Designing a minibinder against a Streptomyces beta-lactamase

The target is a beta-lactamase from Streptomyces: MIPMAQYKSARAEAEHTAALLRAALIRAGIPGNDAVRVCALVSGKGRAYVEVGTFPLSSVVKLLNALPLALVTDDHEDGPTLPAEAFG

The starting binder is: GKNKILFDVEAQPLPDNPDNVVLTIWLGIFNKNDYLIDSDQLPNLTFKKKDAKKELIKIIKKLQKRHSKYGLDDEFKKLLKEVKK

A model of the two together, with the target as the first chain:
Amino acid sequence: MIPMAQYKSARAEAEHTAALLRAALIRAGIPGNDAVRVCALVSGKGRAYVEVGTFPLSSVVKLLNALPLALVTDDHEDGPTLPAEAFG
Amino acid sequence: GKNKILFDVEAQPLPDNPDNVVLTIWLGIFNKNDYLIDSDQLPNLTFKKKDAKKELIKIIKKLQKRHSKYGLDDEFKKLLKEVKK
Repeated sequence: MIPMAQYKSARAEAEHTAALLRAALIRAGIPGNDAVRVCALVSGKGRAYVEVGTFPLSSVVKLLNALPLALVTDDHEDGPTLPAEAFG
Repeated sequence: GKNKILFDVEAQPLPDNPDNVVLTIWLGIFNKNDYLIDSDQLPNLTFKKKDAKKELIKIIKKLQKRHSKYGLDDEFKKLLKEVKK
């Protein structure tokens, strides 16, 4: 059972993280109209998430180019897959 | 006891189309002891700024109908009065 203070805290954490991510995407060259769709979510169980949405391919390429590749796998064509688990 | 709501709207202008706004609507539903019993969220709603109040009223009425099982009619009536001011 989630008290109201914990719900508000989860929401504030998600909102802060979403704002940081939007700013980072803009610095990577992703258009503002794509970046604005990044938003905070809180599930019915009070878990915090950030939705990044669906980007045009060109924006995903800009994201991939902004990620550090030198010390990670060679599978950069395999973008991350969001978990299919419920938001709640 | 009576259930309660926490209702918030976040708005951001759409950067390339400044006559438009992107809204995120948050609804928390709490029991009399302030524990979360359900929630709803409508992210990434895009409207022209001039239509946003009218569209918000429609959305609140939709949320009232969607969550009618929680006995929230007085809470939503109060919210609608505040928004229509």

All structures and binding outcomes described here are computed predictions, not measurements.

Up, down or flat: how does Gln12→Leu + Trp26→His affect the starting design's binding?

Result: Up, by prediction. Binder Gln12 only grazes target Arg22 and Val36, whereas leucine settles against both, plausibly because it suits valine and the hydrocarbon stem of arginine. At binder position 26, tryptophan touches target Arg11, Glu15, Ala40, Leu41 and Val42, and the smaller histidine keeps only Arg11. Elsewhere, binder Asn44 gains a hydrogen bond to target Glu51. Neither substitution can be credited alone, and both carry forward in the current lead.

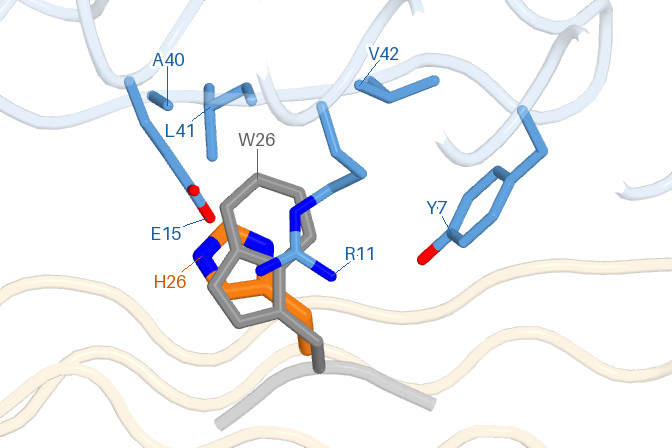
Trp26→His near target Arg11, Glu15 and Ala40 to Val42, with the old side chain gray, the new one orange and target residues blue. Throughout, dashed lines are the polar contacts of just the one model drawn; some don't hold up in repeat predictions, and the text doesn't count them.

True or false: Val22→Asp + Gly28→Phe + Tyr35→Phe makes the current lead a weaker binder.

Result: True, it is predicted to be far weaker, and cannot be placed reliably on the target. In the lead, binder Val22 rests on target Val36, Gly28 lies just beside target Tyr7, and Tyr35 covers the target's first three residues. A charge against valine or a ring in place of glycine could each be disruptive, but their effects are not separated here.

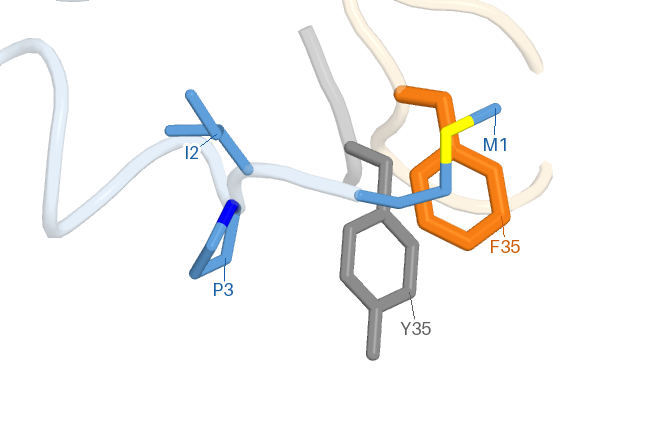
Tyr35→Phe beside target Met1, Ile2 and Pro3.

In your view, is Asp34→Glu a gain or a loss for binding?

Result: Seemingly neither; the prediction is a wash. Either residue in this binder loop touches target Met4 and makes a backbone-to-backbone hydrogen bond with it, which probably explains why side-chain length matters little. Binder Thr46 loses its hydrogen bond to target Arg37 at no evident cost. The lead stays.

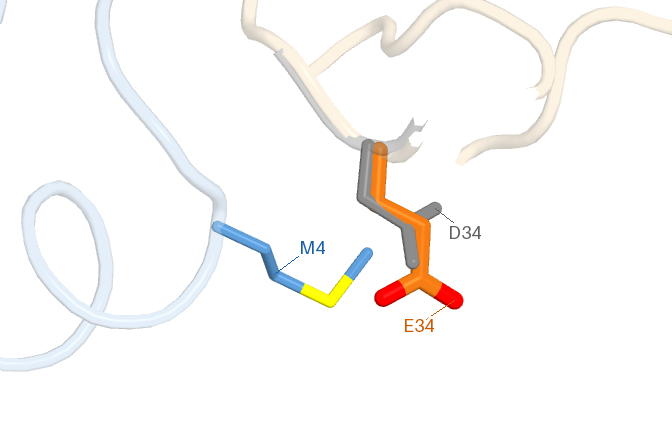
Asp34→Glu beside target Met4.

Frankly, is Leu36→Arg bad news for binding?

Result: Yes, modelled binding suffers. Arginine keeps this loop position's contacts with target Ile2, Tyr7 and Gly44, and adds hydrogen bonds to the backbone of target Ser43 and Gly44. However, binder Ser39 and Thr46 lose their hydrogen bonds to target Gly44 and Arg37, respectively. The largely nonpolar patch probably suits leucine better than a charged group that is costly to take out of water. Leu36 stays.

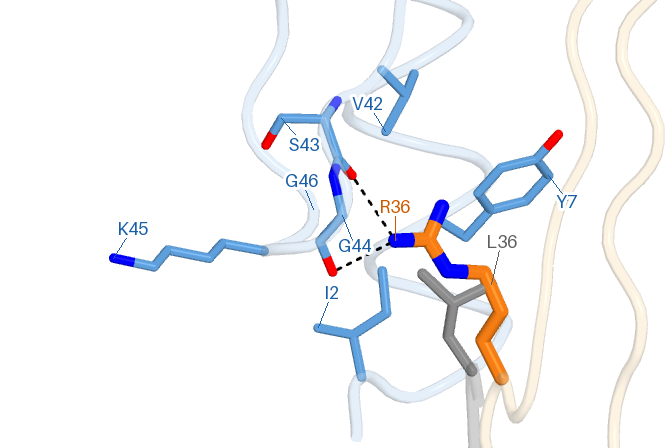
Leu36→Arg among target Ile2, Tyr7, Ser43 and Gly44.

Suppose Val22→Ile + Asn31→Leu + Asn44→Tyr were present. Would the lead become a poorer binder?

Result: Yes, a poorer one in the prediction. Binder Ile22 still meets target Val36, and Leu31 now leans on target Met1. Binder Tyr44 keeps the hydrogen bond to the backbone of target Arg37 and reaches Cys39, but gives up asparagine's bond to Glu51. Binder Pro43 also loses touch with that glutamate. These losses may outweigh the added nonpolar contact, though no substitution is isolated and none is kept.

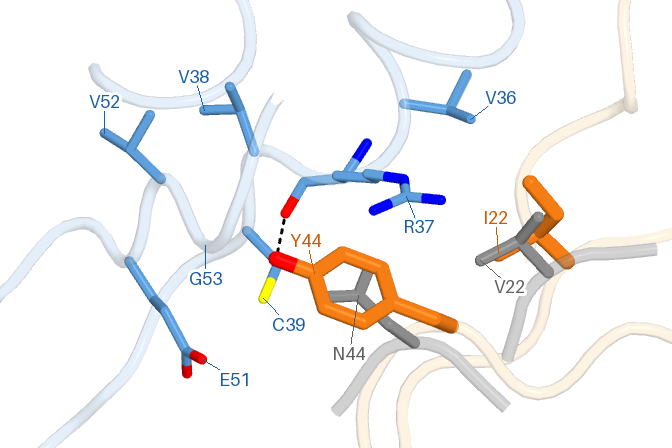
Asn44→Tyr and Val22→Ile near target Val36, Arg37, Cys39 and Glu51.

Does Gly28→Leu sacrifice binding strength?

Result: Yes, a great deal of predicted strength, and no dependable bound arrangement emerges. Gly28 sits in the binder's second strand, just brushing target Tyr7. Glycine probably leaves room for that ring, which a bulky side chain would take away. This also fits the earlier variant containing Gly28→Phe: a residue that makes little contact can still be hard to replace.

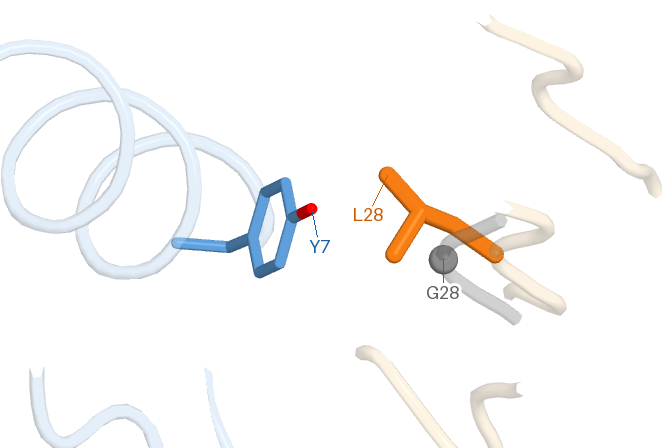
Gly28→Leu beside target Tyr7.

Up, down or flat: what does Leu6→Val + Glu10→Asp do to binding?

Result: Flat, as computed. In the binder's first strand, Val6 keeps the contacts with target Tyr7 and Lys8 and adds Met4. Binder position 10 trades a salt bridge with target Arg22 for one with Arg11, while staying near the like charge of Glu15. Similar interactions seem to replace one another, and the lead is unchanged.

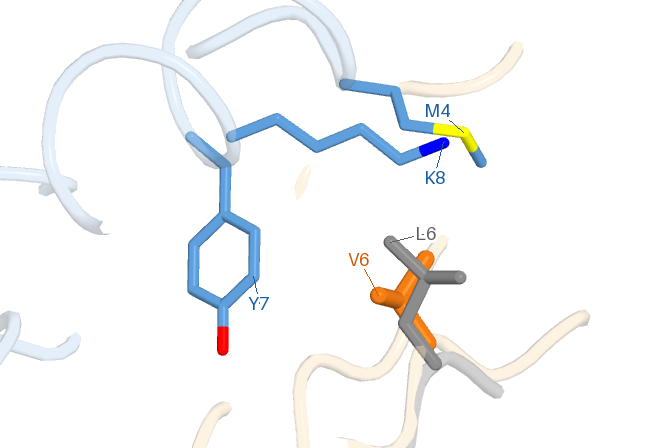
Leu6→Val beside target Met4, Tyr7 and Lys8.

True or false: Gln41→Ala + Lys85→Gln weakens binding.

Result: False; predicted binding barely shifts. Alanine in the binder's third strand loses glutamine's hydrogen bond to the backbone of target Val42 and most of its contact with Leu41. Binder His26 picks up contact with that leucine, perhaps compensating. Binder position 85 has no lasting contact with the target in either form. Neither substitution is adopted.

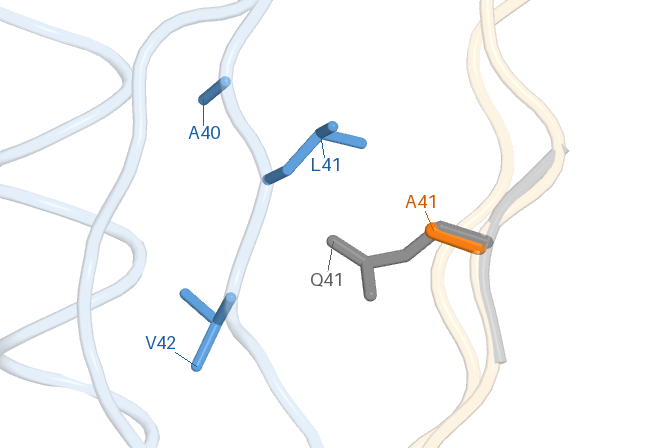
Gln41→Ala beside target Ala40, Leu41 and Val42.

Would you call His26→Asn a gain or a loss for binding?

Result: A gain, the prediction suggests. Where binder His26 only touches target Arg11, asparagine also reaches Leu41 and hydrogen-bonds to the backbone of Ala40 and Val42. Its short amide can both donate and accept hydrogen bonds, which likely suits the exposed edge of this target strand. The backbone of binder Gly28 also gains a hydrogen bond to target Tyr7. Asn26 joins the current lead.

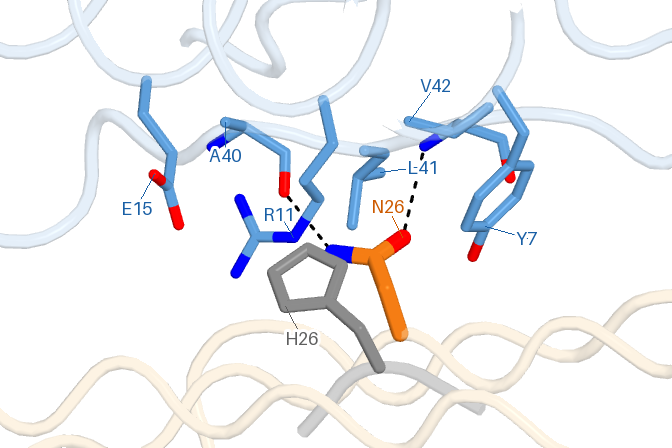
His26→Asn near target Tyr7, Arg11 and Ala40 to Val42.

Honestly, is Asp34→Glu bad news for this new lead?

Result: No, the prediction is neutral again. The backbone hydrogen bond and contact with target Met4 persist, supporting the idea that either acidic side chain will serve. Binder Glu10 comes close to the like-charged target Glu15 without a clear penalty. Asp34 remains.

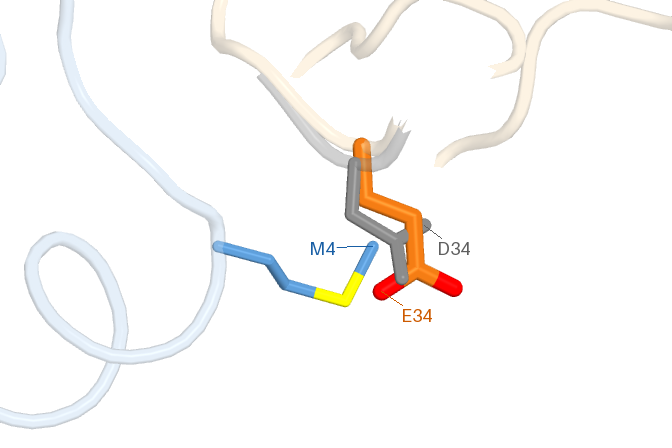
Asp34→Glu next to target Met4.

Suppose the lead carried Leu12→Ala + Pro15→Asp + Phe30→Asp. Would it bind more poorly?

Result: Yes, far more poorly by prediction, with no trustworthy placement on the target. In the lead, binder Leu12 lies against target Arg22 and Val36, Pro15 against target Gly32, Asn33 and Val36, and Phe30 against target Met4 and Tyr7. Shrinking one and charging the other two probably strips nonpolar contact from both ends of the interface, though each one's share is unknown.

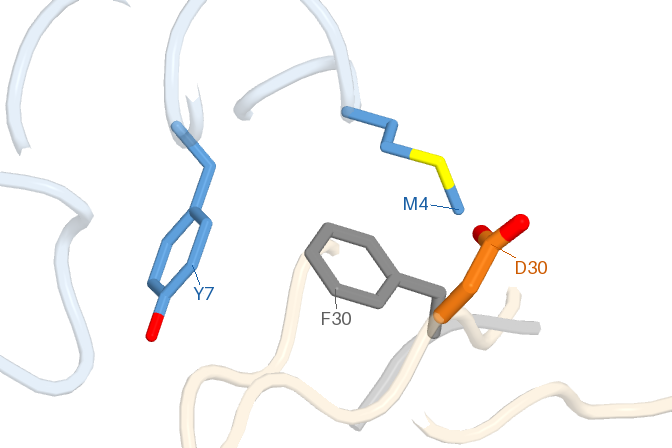
Phe30→Asp near target Met4 and Tyr7, with the variant overlaid on the earlier design's pose.

Does Thr24→Tyr + Asn26→Pro give up binding strength?

Result: Yes, computed strength falls. Binder Tyr24 keeps threonine's contact with target Cys39, reaches Ala40 and hydrogen-bonds to Glu15. Binder Pro26, however, touches only target Arg11 and loses the bonds to the backbone of Ala40 and Val42. Proline lacks asparagine's amide side chain and tends to disturb strands, making it the likelier cause, though it is not tested alone. The pair is set aside.

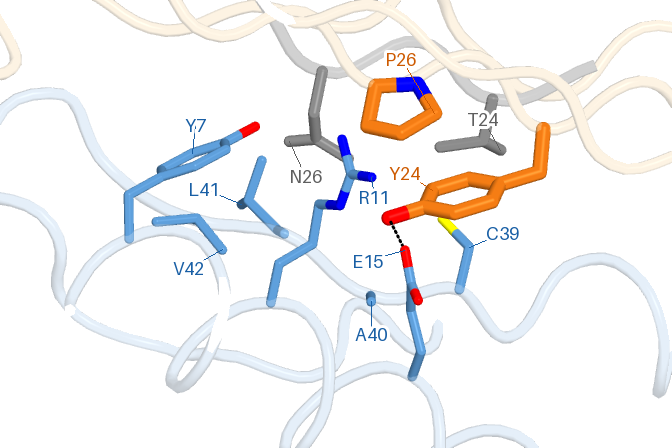
Thr24→Tyr and Asn26→Pro near target Arg11, Glu15 and Cys39 to Val42.

Up, down or flat: where does Leu6→Asp + Asp8→His take binding?

Result: Up, in the model. Binder Asp6 still touches target Tyr7 and Lys8, and now forms salt bridges with Lys8 and Arg11. Binder His8 gives up aspartate's salt bridge to target Arg11, but stays against it and hydrogen-bonds to Glu15. In effect, the negative charge moves along the strand to where it meets two positive partners, which plausibly matches this target helix better. Both substitutions enter the current lead.

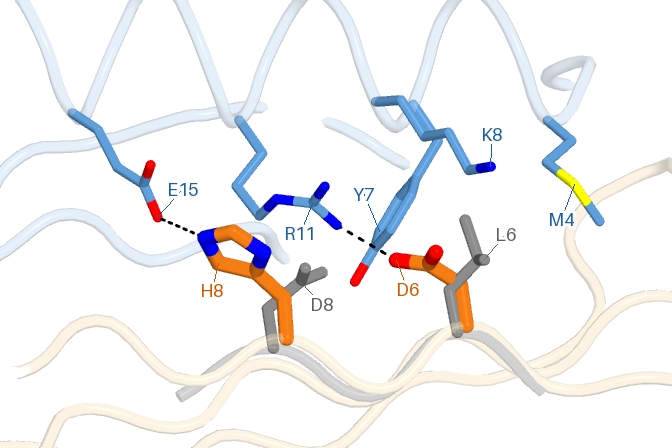
Leu6→Asp and Asp8→His near target Tyr7, Lys8, Arg11 and Glu15.

True or false: Pro15→Asn + Tyr35→Trp makes for a weaker binder.

Result: True, it is expected to be weaker. Binder Asn15 keeps proline's contact with target Gly32 but loses Asn33 and Val36, and a hydrogen bond to target Asn33 passes from binder Asn17 to Asp16. Binder Trp35 adds target Ile2 to its contacts with Met1 and Pro3. The looser fit around position 15 may be responsible, but tryptophan cannot be cleared. The lead stands.

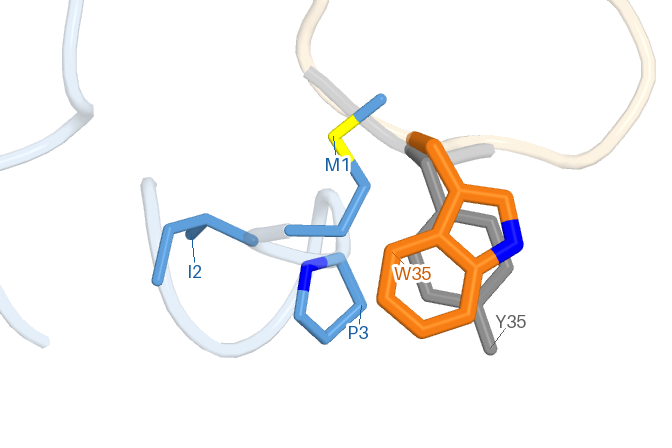
Tyr35→Trp beside target Met1, Ile2 and Pro3.

Would you judge Asp16→Glu + Asn17→Gln + Ser39→Gly a gain or a loss?

Result: Seemingly a gain in predicted binding. The longer binder loop residues, Glu16 and Gln17, keep the same kinds of hydrogen bond to target Asn33. Binder Gly39 loses serine's bonds to the backbone of target Ser43 and Gly44, while binder Leu36 gains contact with target Lys45. These contacts do not readily explain the improvement. All three substitutions carry forward.

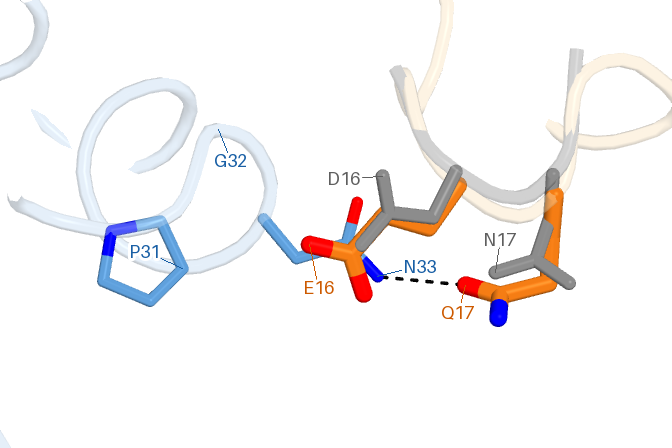
Asp16→Glu and Asn17→Gln near target Pro31, Gly32 and Asn33.

Plainly put, is His8→Asp + Pro15→Tyr + Asn26→Tyr bad news for binding?

Result: Yes, predicted binding suffers greatly. Binder Asp8 regains the salt bridge with target Arg11, but puts a like charge near Glu15 where histidine made a hydrogen bond. Binder Tyr15 holds only target Gly32, and neighbouring Glu16 loses its backbone bond to target Asn33. Binder Tyr26 bonds to the backbone of target Ala40 but no longer Val42. The damage may accumulate across all three sites, and the variant is dropped.

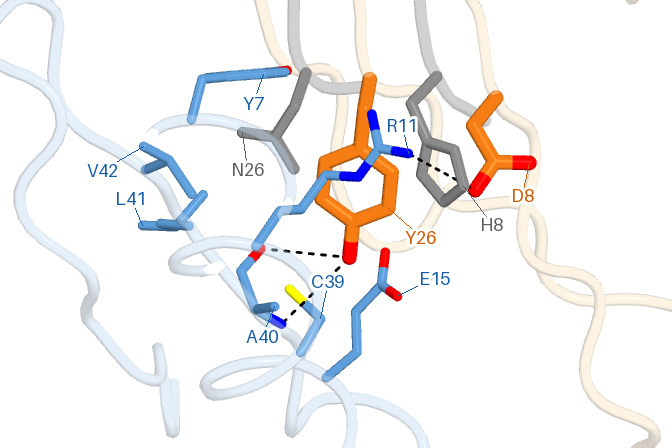
Asn26→Tyr and His8→Asp near target Arg11, Glu15 and Ala40 to Val42.

The best design overall carries Leu6→Asp + Asp8→His + Gln12→Leu + Asp16→Glu + Asn17→Gln + Trp26→Asn + Ser39→Gly. It is predicted to bind far better than the start, with a confidently modelled interface.

Its sequence is: GKNKIDFHVEALPLPEQPDNVVLTINLGIFNKNDYLIDGDQLPNLTFKKKDAKKELIKIIKKLQKRHSKYGLDDEFKKLLKEVKK

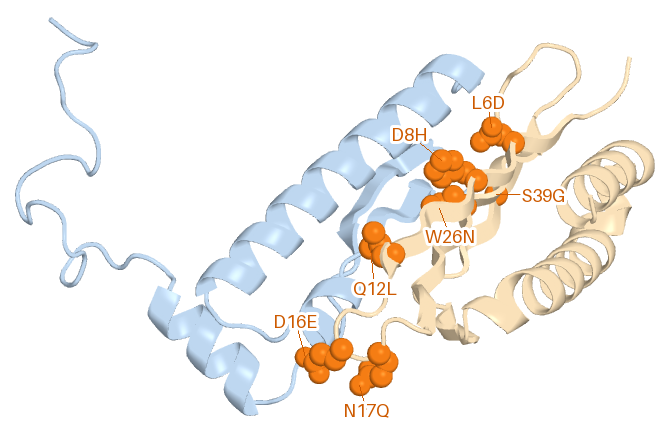
The whole final complex, with the target pale blue, the binder pale orange and side chains that differ from the start as orange spheres.

Against this target, the predictions favor matched polar groups in the middle of the interface. The clearest case is a compact amide at binder position 26, bonding to the backbone of target Ala40 and Val42. Binder Asp6 and His8 are favored as a pair, with the acid facing target Lys8 and Arg11 and the histidine facing Glu15. Binder position 28 is best left as glycine beside target Tyr7.

On the flanks, the predictions favor nonpolar contact: binder Leu36 on target Ile2 and Tyr7 and, judging only from combined substitutions, binder Phe30 on target Met4 and Tyr7, with binder Leu12, Pro15 and Val22 around target Val36. The favored design also hydrogen-bonds to target Asn33 through binder Glu16 and Gln17, which arrive together with Gly39, and to target Arg37 and Glu51 through binder Asn44. Binder position 34 accepts either acid, and position 41 appears to tolerate alanine.

The predictions argue most directly against bulk at binder position 28 and arginine at 36. With less certainty, they also discourage replacing Pro15, placing acids at 22 or 30, and putting proline or tyrosine at 26.